A nanobody against a DinB-like protein from Chloroflexota

The target is a DinB-like domain-containing protein from Chloroflexota, possibly a single domain of it, with this sequence: MGVGTISNAVYDRIGGVLERALTGLTLEQLTTQPAGPESNPIGWVAWHLARTQDHNYSILLNKPSLWVEKKWHEQFNLPENTGTGNGDSLEIVRAFDPINSDMLLSYFKAARERSREFLDNLTEEDLDSPSPESMRERDQILKVTIARVTGDLMQHIGQIAYIRGLVDEHGWYGA

The starting binder is a 113-residue nanobody: DVQLQASGGGSVQAGGSLRLSCVASQNDTSGYVMGWYRQVPGSQRERVALIGPHIIRYAGSVEGRFTISRDNAKNSIYLQMNNLKPEDSAVYYCRAVYGFSYWGQGTQVTVSS

Folding the sequences together gives this model.
Amino acid sequence: MGVGTISNAVYDRIGGVLERALTGLTLEQLTTQPAGPESNPIGWVAWHLARTQDHNYSILLNKPSLWVEKKWHEQFNLPENTGTGNGDSLEIVRAFDPINSDMLLSYFKAARERSREFLDNLTEEDLDSPSPESMRERDQILKVTIARVTGDLMQHIGQIAYIRGLVDEHGWYGA
Amino acid sequence: DVQLQASGGGSVQAGGSLRLSCVASQNDTSGYVMGWYRQVPGSQRERVALIGPHIIRYAGSVEGRFTISRDNAKNSIYLQMNNLKPEDSAVYYCRAVYGFSYWGQGTQVTVSS
Repeated sequence: MGVGTISNAVYDRIGGVLERALTGLTLEQLTTQPAGPESNPIGWVAWHLARTQDHNYSILLNKPSLWVEKKWHEQFNLPENTGTGNGDSLEIVRAFDPINSDMLLSYFKAARERSREFLDNLTEEDLDSPSPESMRERDQILKVTIARVTGDLMQHIGQIAYIRGLVDEHGWYGA
Repeated sequence: DVQLQASGGGSVQAGGSLRLSCVASQNDTSGYVMGWYRQVPGSQRERVALIGPHIIRYAGSVEGRFTISRDNAKNSIYLQMNNLKPEDSAVYYCRAVYGFSYWGQGTQVTVSS
């Protein structure tokens, strides 16, 4: 049993919830701010979730992000140098075009391949090794970096699940 | 509710120009993100241009040819479409976002070769 087994199970659950939450949503439902004009729409949070997974696990693998390398920025009609969404103003959030649910899910699946690659090859010796230099301001030790990234993604899927209930109030989780 | 009324569509030969207008019923739309989408029958709506208080975004296929602008005093946005191509033919929809999102009725743009 590899040391990444529990983390992989968490990411698989995130994927299952994301698929159930987004499948069948219209562009209107993906872009509305149902909790009020200062809240995030579900489409932006889903993009942010996928973009953040891509970003962090690409750094951990010492690879260019999929955003750049596989030109996901072109699929979303955004610049190559687009950030992860952290600190985005409300007008940027309101302007975000998720394209459709299938695009968001496809980007998550690509990013999930990055996290799976990293976690499948994670060893016990790796856990106490230093984090990548670019991440050390936040976390010095790799296992703490992995825990922070995983926890951050869990927070976002929780936000998505909550917003989904506001968009369509019944049955989405298990019909 | 915000009502959006789009106008200015029509028929034009390739290389020509059209200017679309969209007026909102709301007295103050300055905080809204507004923009234009287009749709060809059988396809999904695609973003053409957006304008917010501090940002402007264009689809790559129209950049350099189309210009979006905003007149807050008239609660209106405009799309100046220059050097039109047959592939620009579509129904164009105005959209506004602030909390909910609102769509205008479409205006047809037809570009003949």

The site combines helix and loop residues, mainly from L27 to P37 and from E91 to N100 of the target. Numbering is sequential along each chain and follows no antibody scheme. All structures and outcomes described here are computed predictions, and none has been measured.

The first candidate changes binder V to W at position 33 in CDR1 and I to W at position 55 in CDR2. Per the model, the pair probably impairs recognition of the target severely. Binder V33 originally rests against target E91, R94 and A95, and binder I55 against E91. No reliable pose emerges with the tryptophans. Their bulk may crowd the target helix, though neither is tested alone.

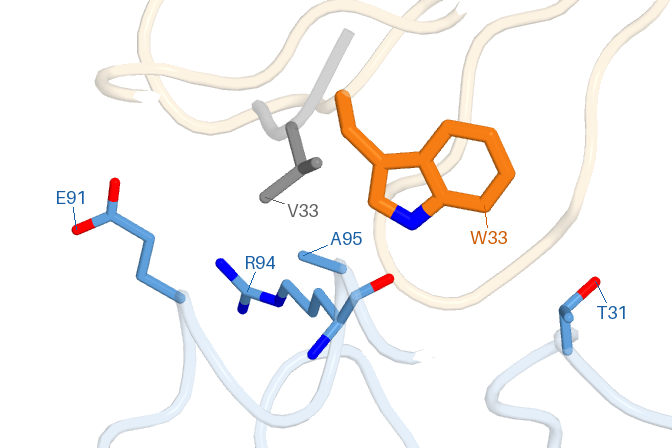
V to W at binder position 33, with the old side chain in gray, the new one in orange, and target T31, E91, R94 and A95 in blue. Each close-up shows one of several predicted models, with close polar atoms joined by dashes; a bond that most other predictions lack is treated as absent in the text.

Introducing Y to W at position 98 and G to S at position 99, both in CDR3, is expected to lower binding. At the start, binder Y98 lies against target P37 and R94, while the G99 backbone hydrogen-bonds to target Q33. The candidate docks differently, with W98 meeting target I59, N62 and P132, and S99 meeting target L60, F118 and L142. These contacts apparently do not compensate for the original ones.

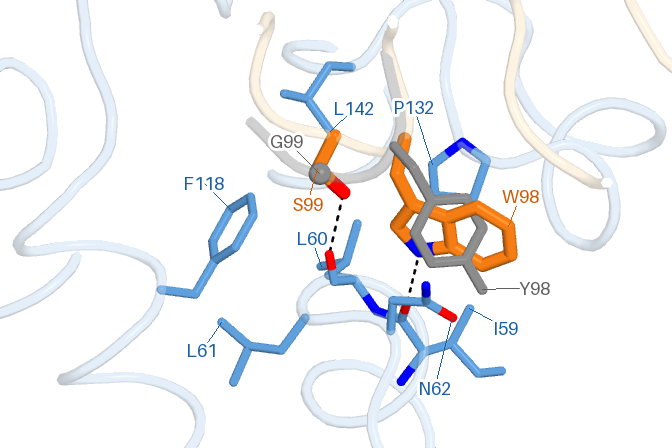
Y to W at position 98 and G to S at position 99 near target I59, L60, N62, F118, P132 and L142, with the old binder overlaid on the new pose.

In this binder, L to I at position 50 in CDR2 with S to Y at position 101 in CDR3 greatly reduces predicted binding. Binder L50 contacts target A95, and S101 hydrogen-bonds to target E28. The altered binder cannot be placed with confidence. Tyrosine may hold its hydroxyl too far out to replace serine, and the branching of isoleucine may also fit poorly.

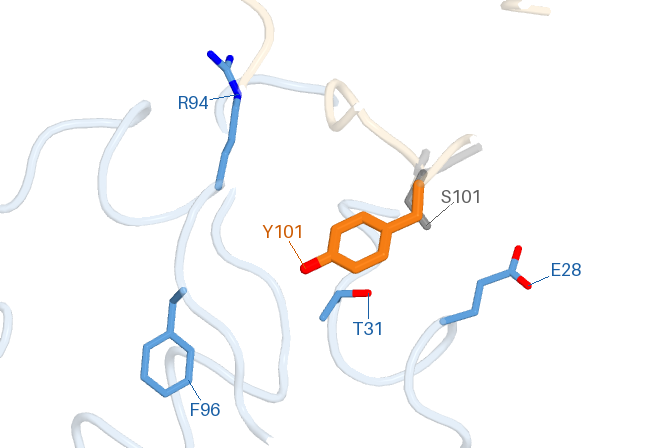
S to Y at position 101, with target E28, T31, R94 and F96.

Per the model, Y to N at position 98 with S to G at position 101 probably weakens recognition sharply. Asparagine lacks the ring that covers target P37 and R94, and glycine has no hydroxyl to offer target E28. Either loss could matter, but there is no dependable pose to inspect.

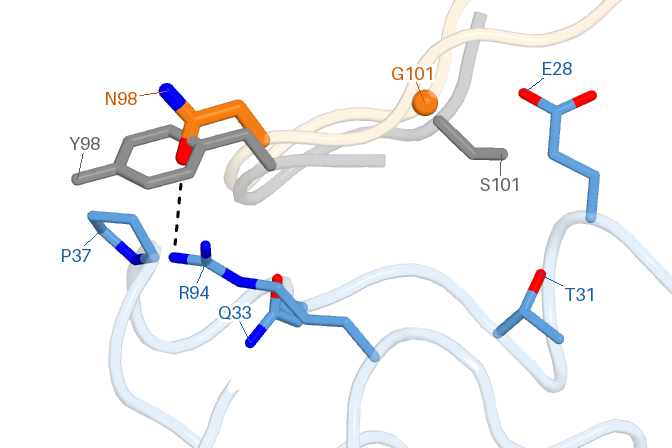
Y to N at position 98 and S to G at position 101, with target E28, T31, Q33, P37 and R94.

Introducing I to P at position 55 and F to G at position 100 in CDR3 is predicted to lower binding greatly. Binder I55 leans on target E91, whereas F100 only grazes target T32, and the candidate has no well-defined pose. Proline removes a backbone hydrogen-bond donor and glycine adds flexibility, so either could disturb its loop. The starting design remains the running best.

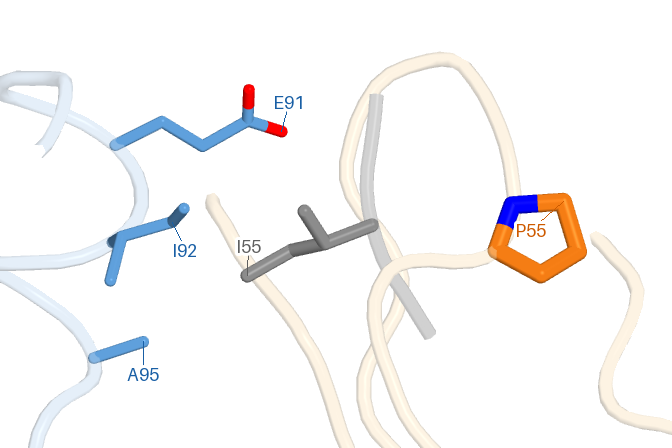
I to P at position 55, with target E91, I92 and A95.

In this binder, G to Q at position 99 alone boosts predicted binding. Glutamine keeps the backbone pairing with target Q33, and its backbone also bonds to target T32. Its side chain hydrogen-bonds to the Q33 backbone and lies along target Q33, G36 and P37. A long side chain with an amide tip seems to suit this loop, outweighing contacts lost by binder G31, R47 and Y98. This candidate becomes the running best.

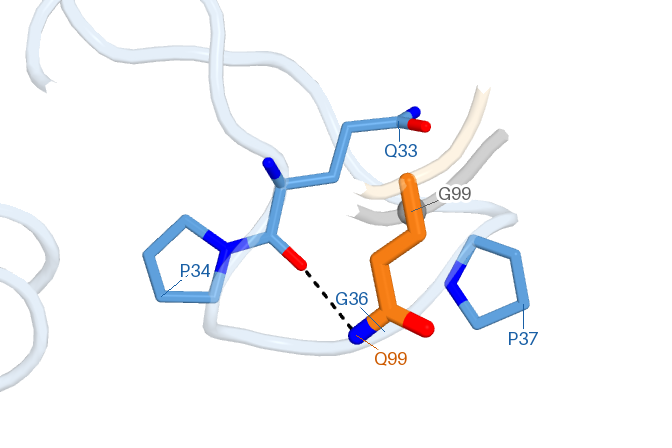
G to Q at position 99, with target Q33, P34, G36 and P37.

Per the model, V to I at position 33 with Q to N at position 99 probably impairs recognition. Binder I33 still contacts target E91 and R94 but loses A95. Binder N99 touches only target P37, without the hydrogen bonds to T32 and Q33. Asparagine is one methylene shorter than glutamine and may fall short of the target backbone, although the isoleucine could share the cost.

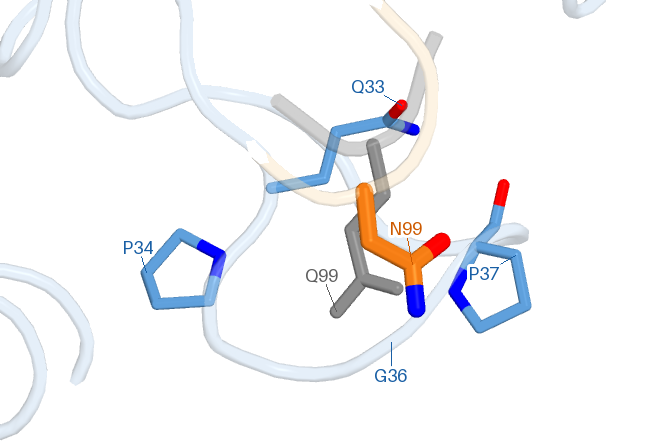
Q to N at position 99, with target Q33, P34, G36 and P37.

Introducing Q to G at position 99 and F to R at position 100 is expected to lower binding. Glycine retains backbone bonds to target T32 and Q33 but gives up everything the glutamine side chain supplies. Arginine only brushes target E28, T32 and Q33, and binder W103 loses its hydrogen bond to E28. Undoing the earlier gain plausibly explains at least part of the decline.

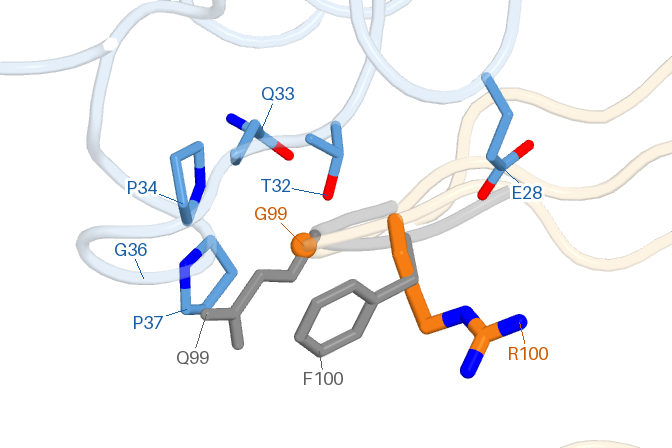
Q to G at position 99 and F to R at position 100, with target E28, T32, Q33, G36 and P37.

In this binder, Q to P at position 99 with F to R at position 100 reduces predicted binding steeply. No trustworthy pose remains. This candidate differs from the previous one only in having proline for glycine, which suggests that a rigid residue without a backbone NH disrupts the pairing with target Q33.

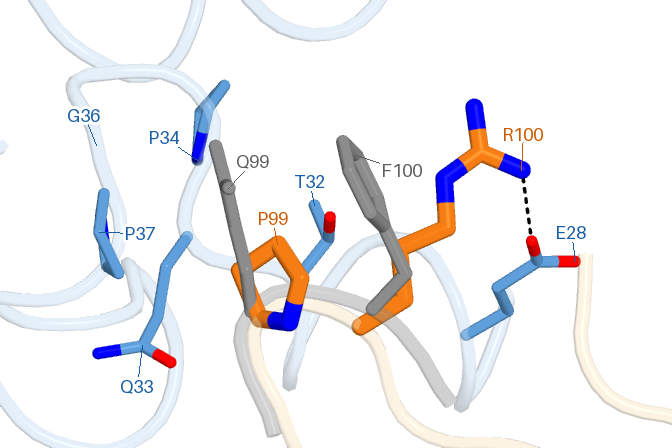
Q to P at position 99 and F to R at position 100, with target E28, T32, Q33, G36 and P37.

Per the model, P to Y at position 53 in CDR2 probably weakens recognition. The proline ring sits against target E91, whereas tyrosine offers it only a backbone hydrogen bond. Binder I55 also loses its backbone bond to E91, and binder W103 its contact with target L27. The compact proline may help shape CDR2 to the target helix.

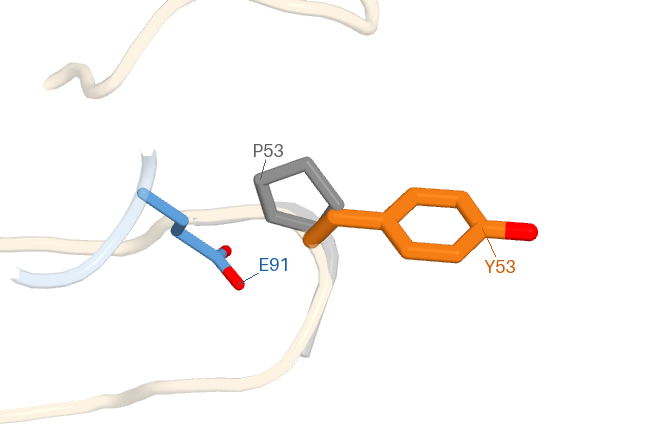
P to Y at position 53, with target E91.

Introducing H to T at position 54 in CDR2 and F to Y at position 100 is predicted to raise binding. Threonine preserves the backbone and side-chain hydrogen bonds to target E91 without histidine's packing, and tyrosine, like phenylalanine, hardly reaches target T32. The contacts do not explain the gain, and neither change can be credited alone. Both join Q99 in the running best.

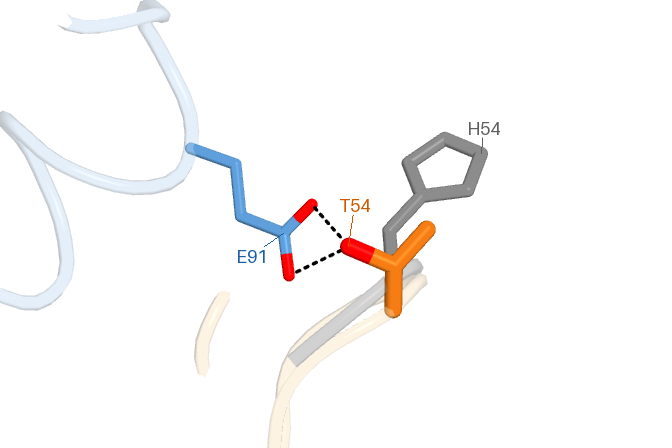
H to T at position 54, with target E91.

In this binder, Y to R at position 100 reduces predicted binding. Both residues merely skim target T32, so direct contacts explain little. Binder Y98 gains contacts with target P37 and R94, while binder R95 loses its contact with target L27. An aromatic ring at position 100 may support the shape of CDR3 better than a flexible, charged chain.

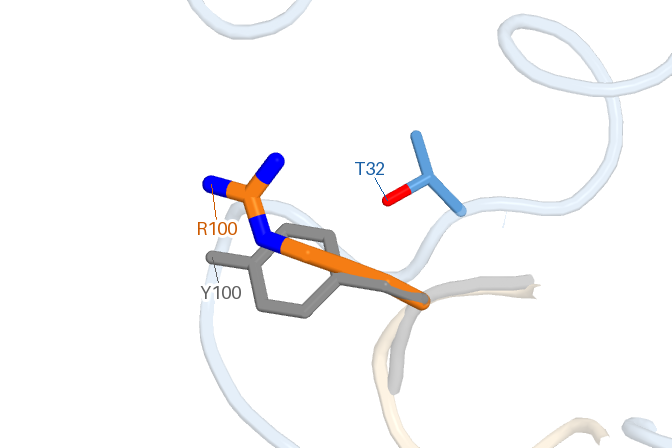
Y to R at position 100, with target T32.

Per the model, T to I at position 54 with Y to F at position 98 probably impairs recognition severely. Isoleucine keeps the backbone bond to target E91 but cannot make the side-chain bond. Binder F98 retains contact with target R94 and adds P37, while binder Q44 loses its bond to target N100. Depriving E91 of a polar partner is a plausible cause, but both changes remove a hydroxyl and their effects are not separated.

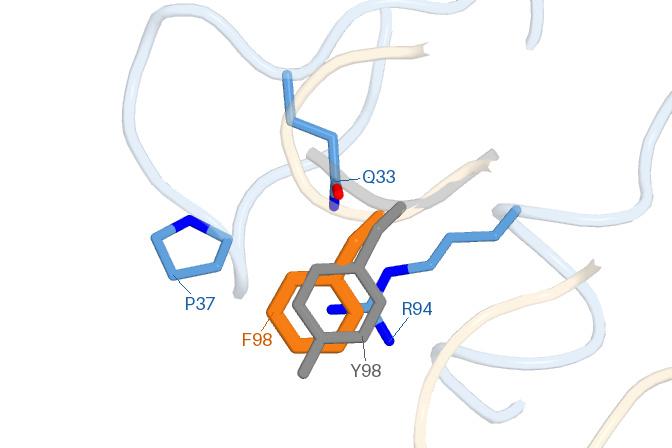
Y to F at position 98, with target Q33, P37 and R94.

Introducing Q to L at position 99 is expected to lower binding greatly. Leucine still lies along target Q33, G36 and P37 and keeps the backbone pairing, but its side chain cannot hydrogen-bond to the Q33 backbone. Binder I55 and R95 also lose contacts with target E91 and L27, respectively. Filling this space therefore seems insufficient, and the amide of glutamine likely matters.

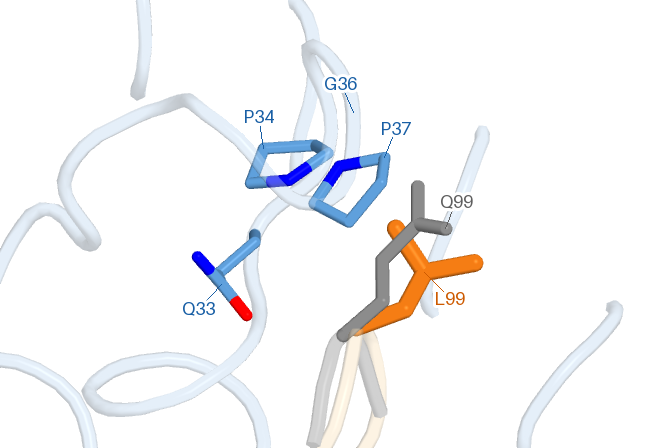
Q to L at position 99, with target Q33, P34, G36 and P37.

In this binder, D to P at position 28 in CDR1 with V to Q at position 97 in CDR3 boosts predicted binding greatly. Binder position 28 has no lasting target contact before or after. Binder Q97 trades valine's packing against target R94 for a hydrogen bond to the backbone of target T31. In the binder framework, Y37 gains contact with target L27, R47 a salt bridge with target D97, and G60 a backbone bond to target N77, although binder V33 and R95 lose some packing. The amide may reseat the binder and proline may stiffen CDR1, but their shares are unknown. Both changes are kept.

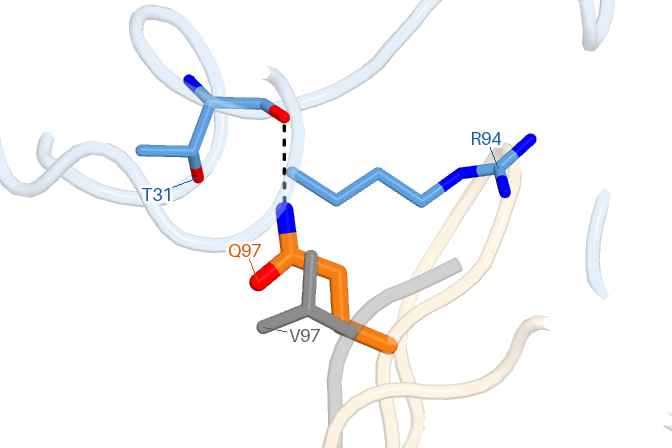
V to Q at position 97, with target T31 and R94.

The best design overall carries P28, T54, Q97, Q99 and Y100, is modelled with a confident interface, and is predicted to bind far better than the start: DVQLQASGGGSVQAGGSLRLSCVASQNPTSGYVMGWYRQVPGSQRERVALIGPTIIRYAGSVEGRFTISRDNAKNSIYLQMNNLKPEDSAVYYCRAQYQYSYWGQGTQVTVSS

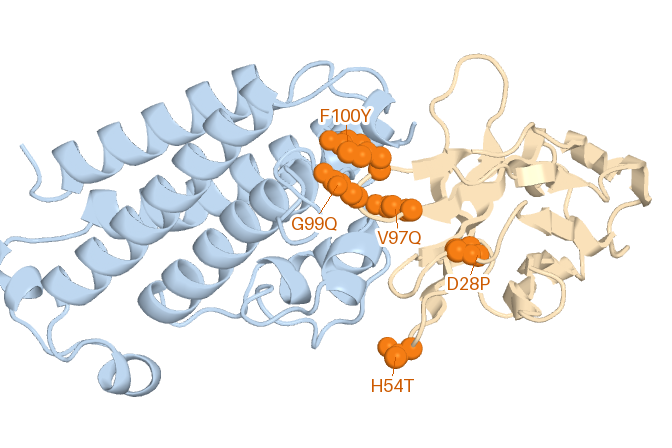
The final complex, with the target in pale blue, the binder in pale orange, and side chains that differ from the start as orange spheres.

The predictions favor a CDR3 that hydrogen-bonds to the target backbone at T31 and Q33. Glutamine at binder position 99 has the clearest support, apparently for its reach and polar tip, while glutamine at 97 is supported only together with proline at 28. Nearby, aromatic binder Y98 covers target P37 and R94, and binder Y100 rests on target T32 and P34 in the final complex. Binder R95, S101 and W103 supply a positive charge and hydrogen-bond donors to target E28. Around target E91, the favored CDR2 has proline at 53, a hydrogen-bonding side chain such as threonine at 54, and isoleucine at 55. Binder V33, Y37 and L50 add packing, and binder R47 pairs with target D97.

The predictions disfavor tyrosine at binder position 53, leucine at 99 and arginine at 100. With less certainty, because the changes come in pairs, they also disfavor tryptophan at 33 and 55, proline at 55 or 99, shorter polar side chains at 99, and loss of the small hydrogen-bonding side chains at 54 and 101.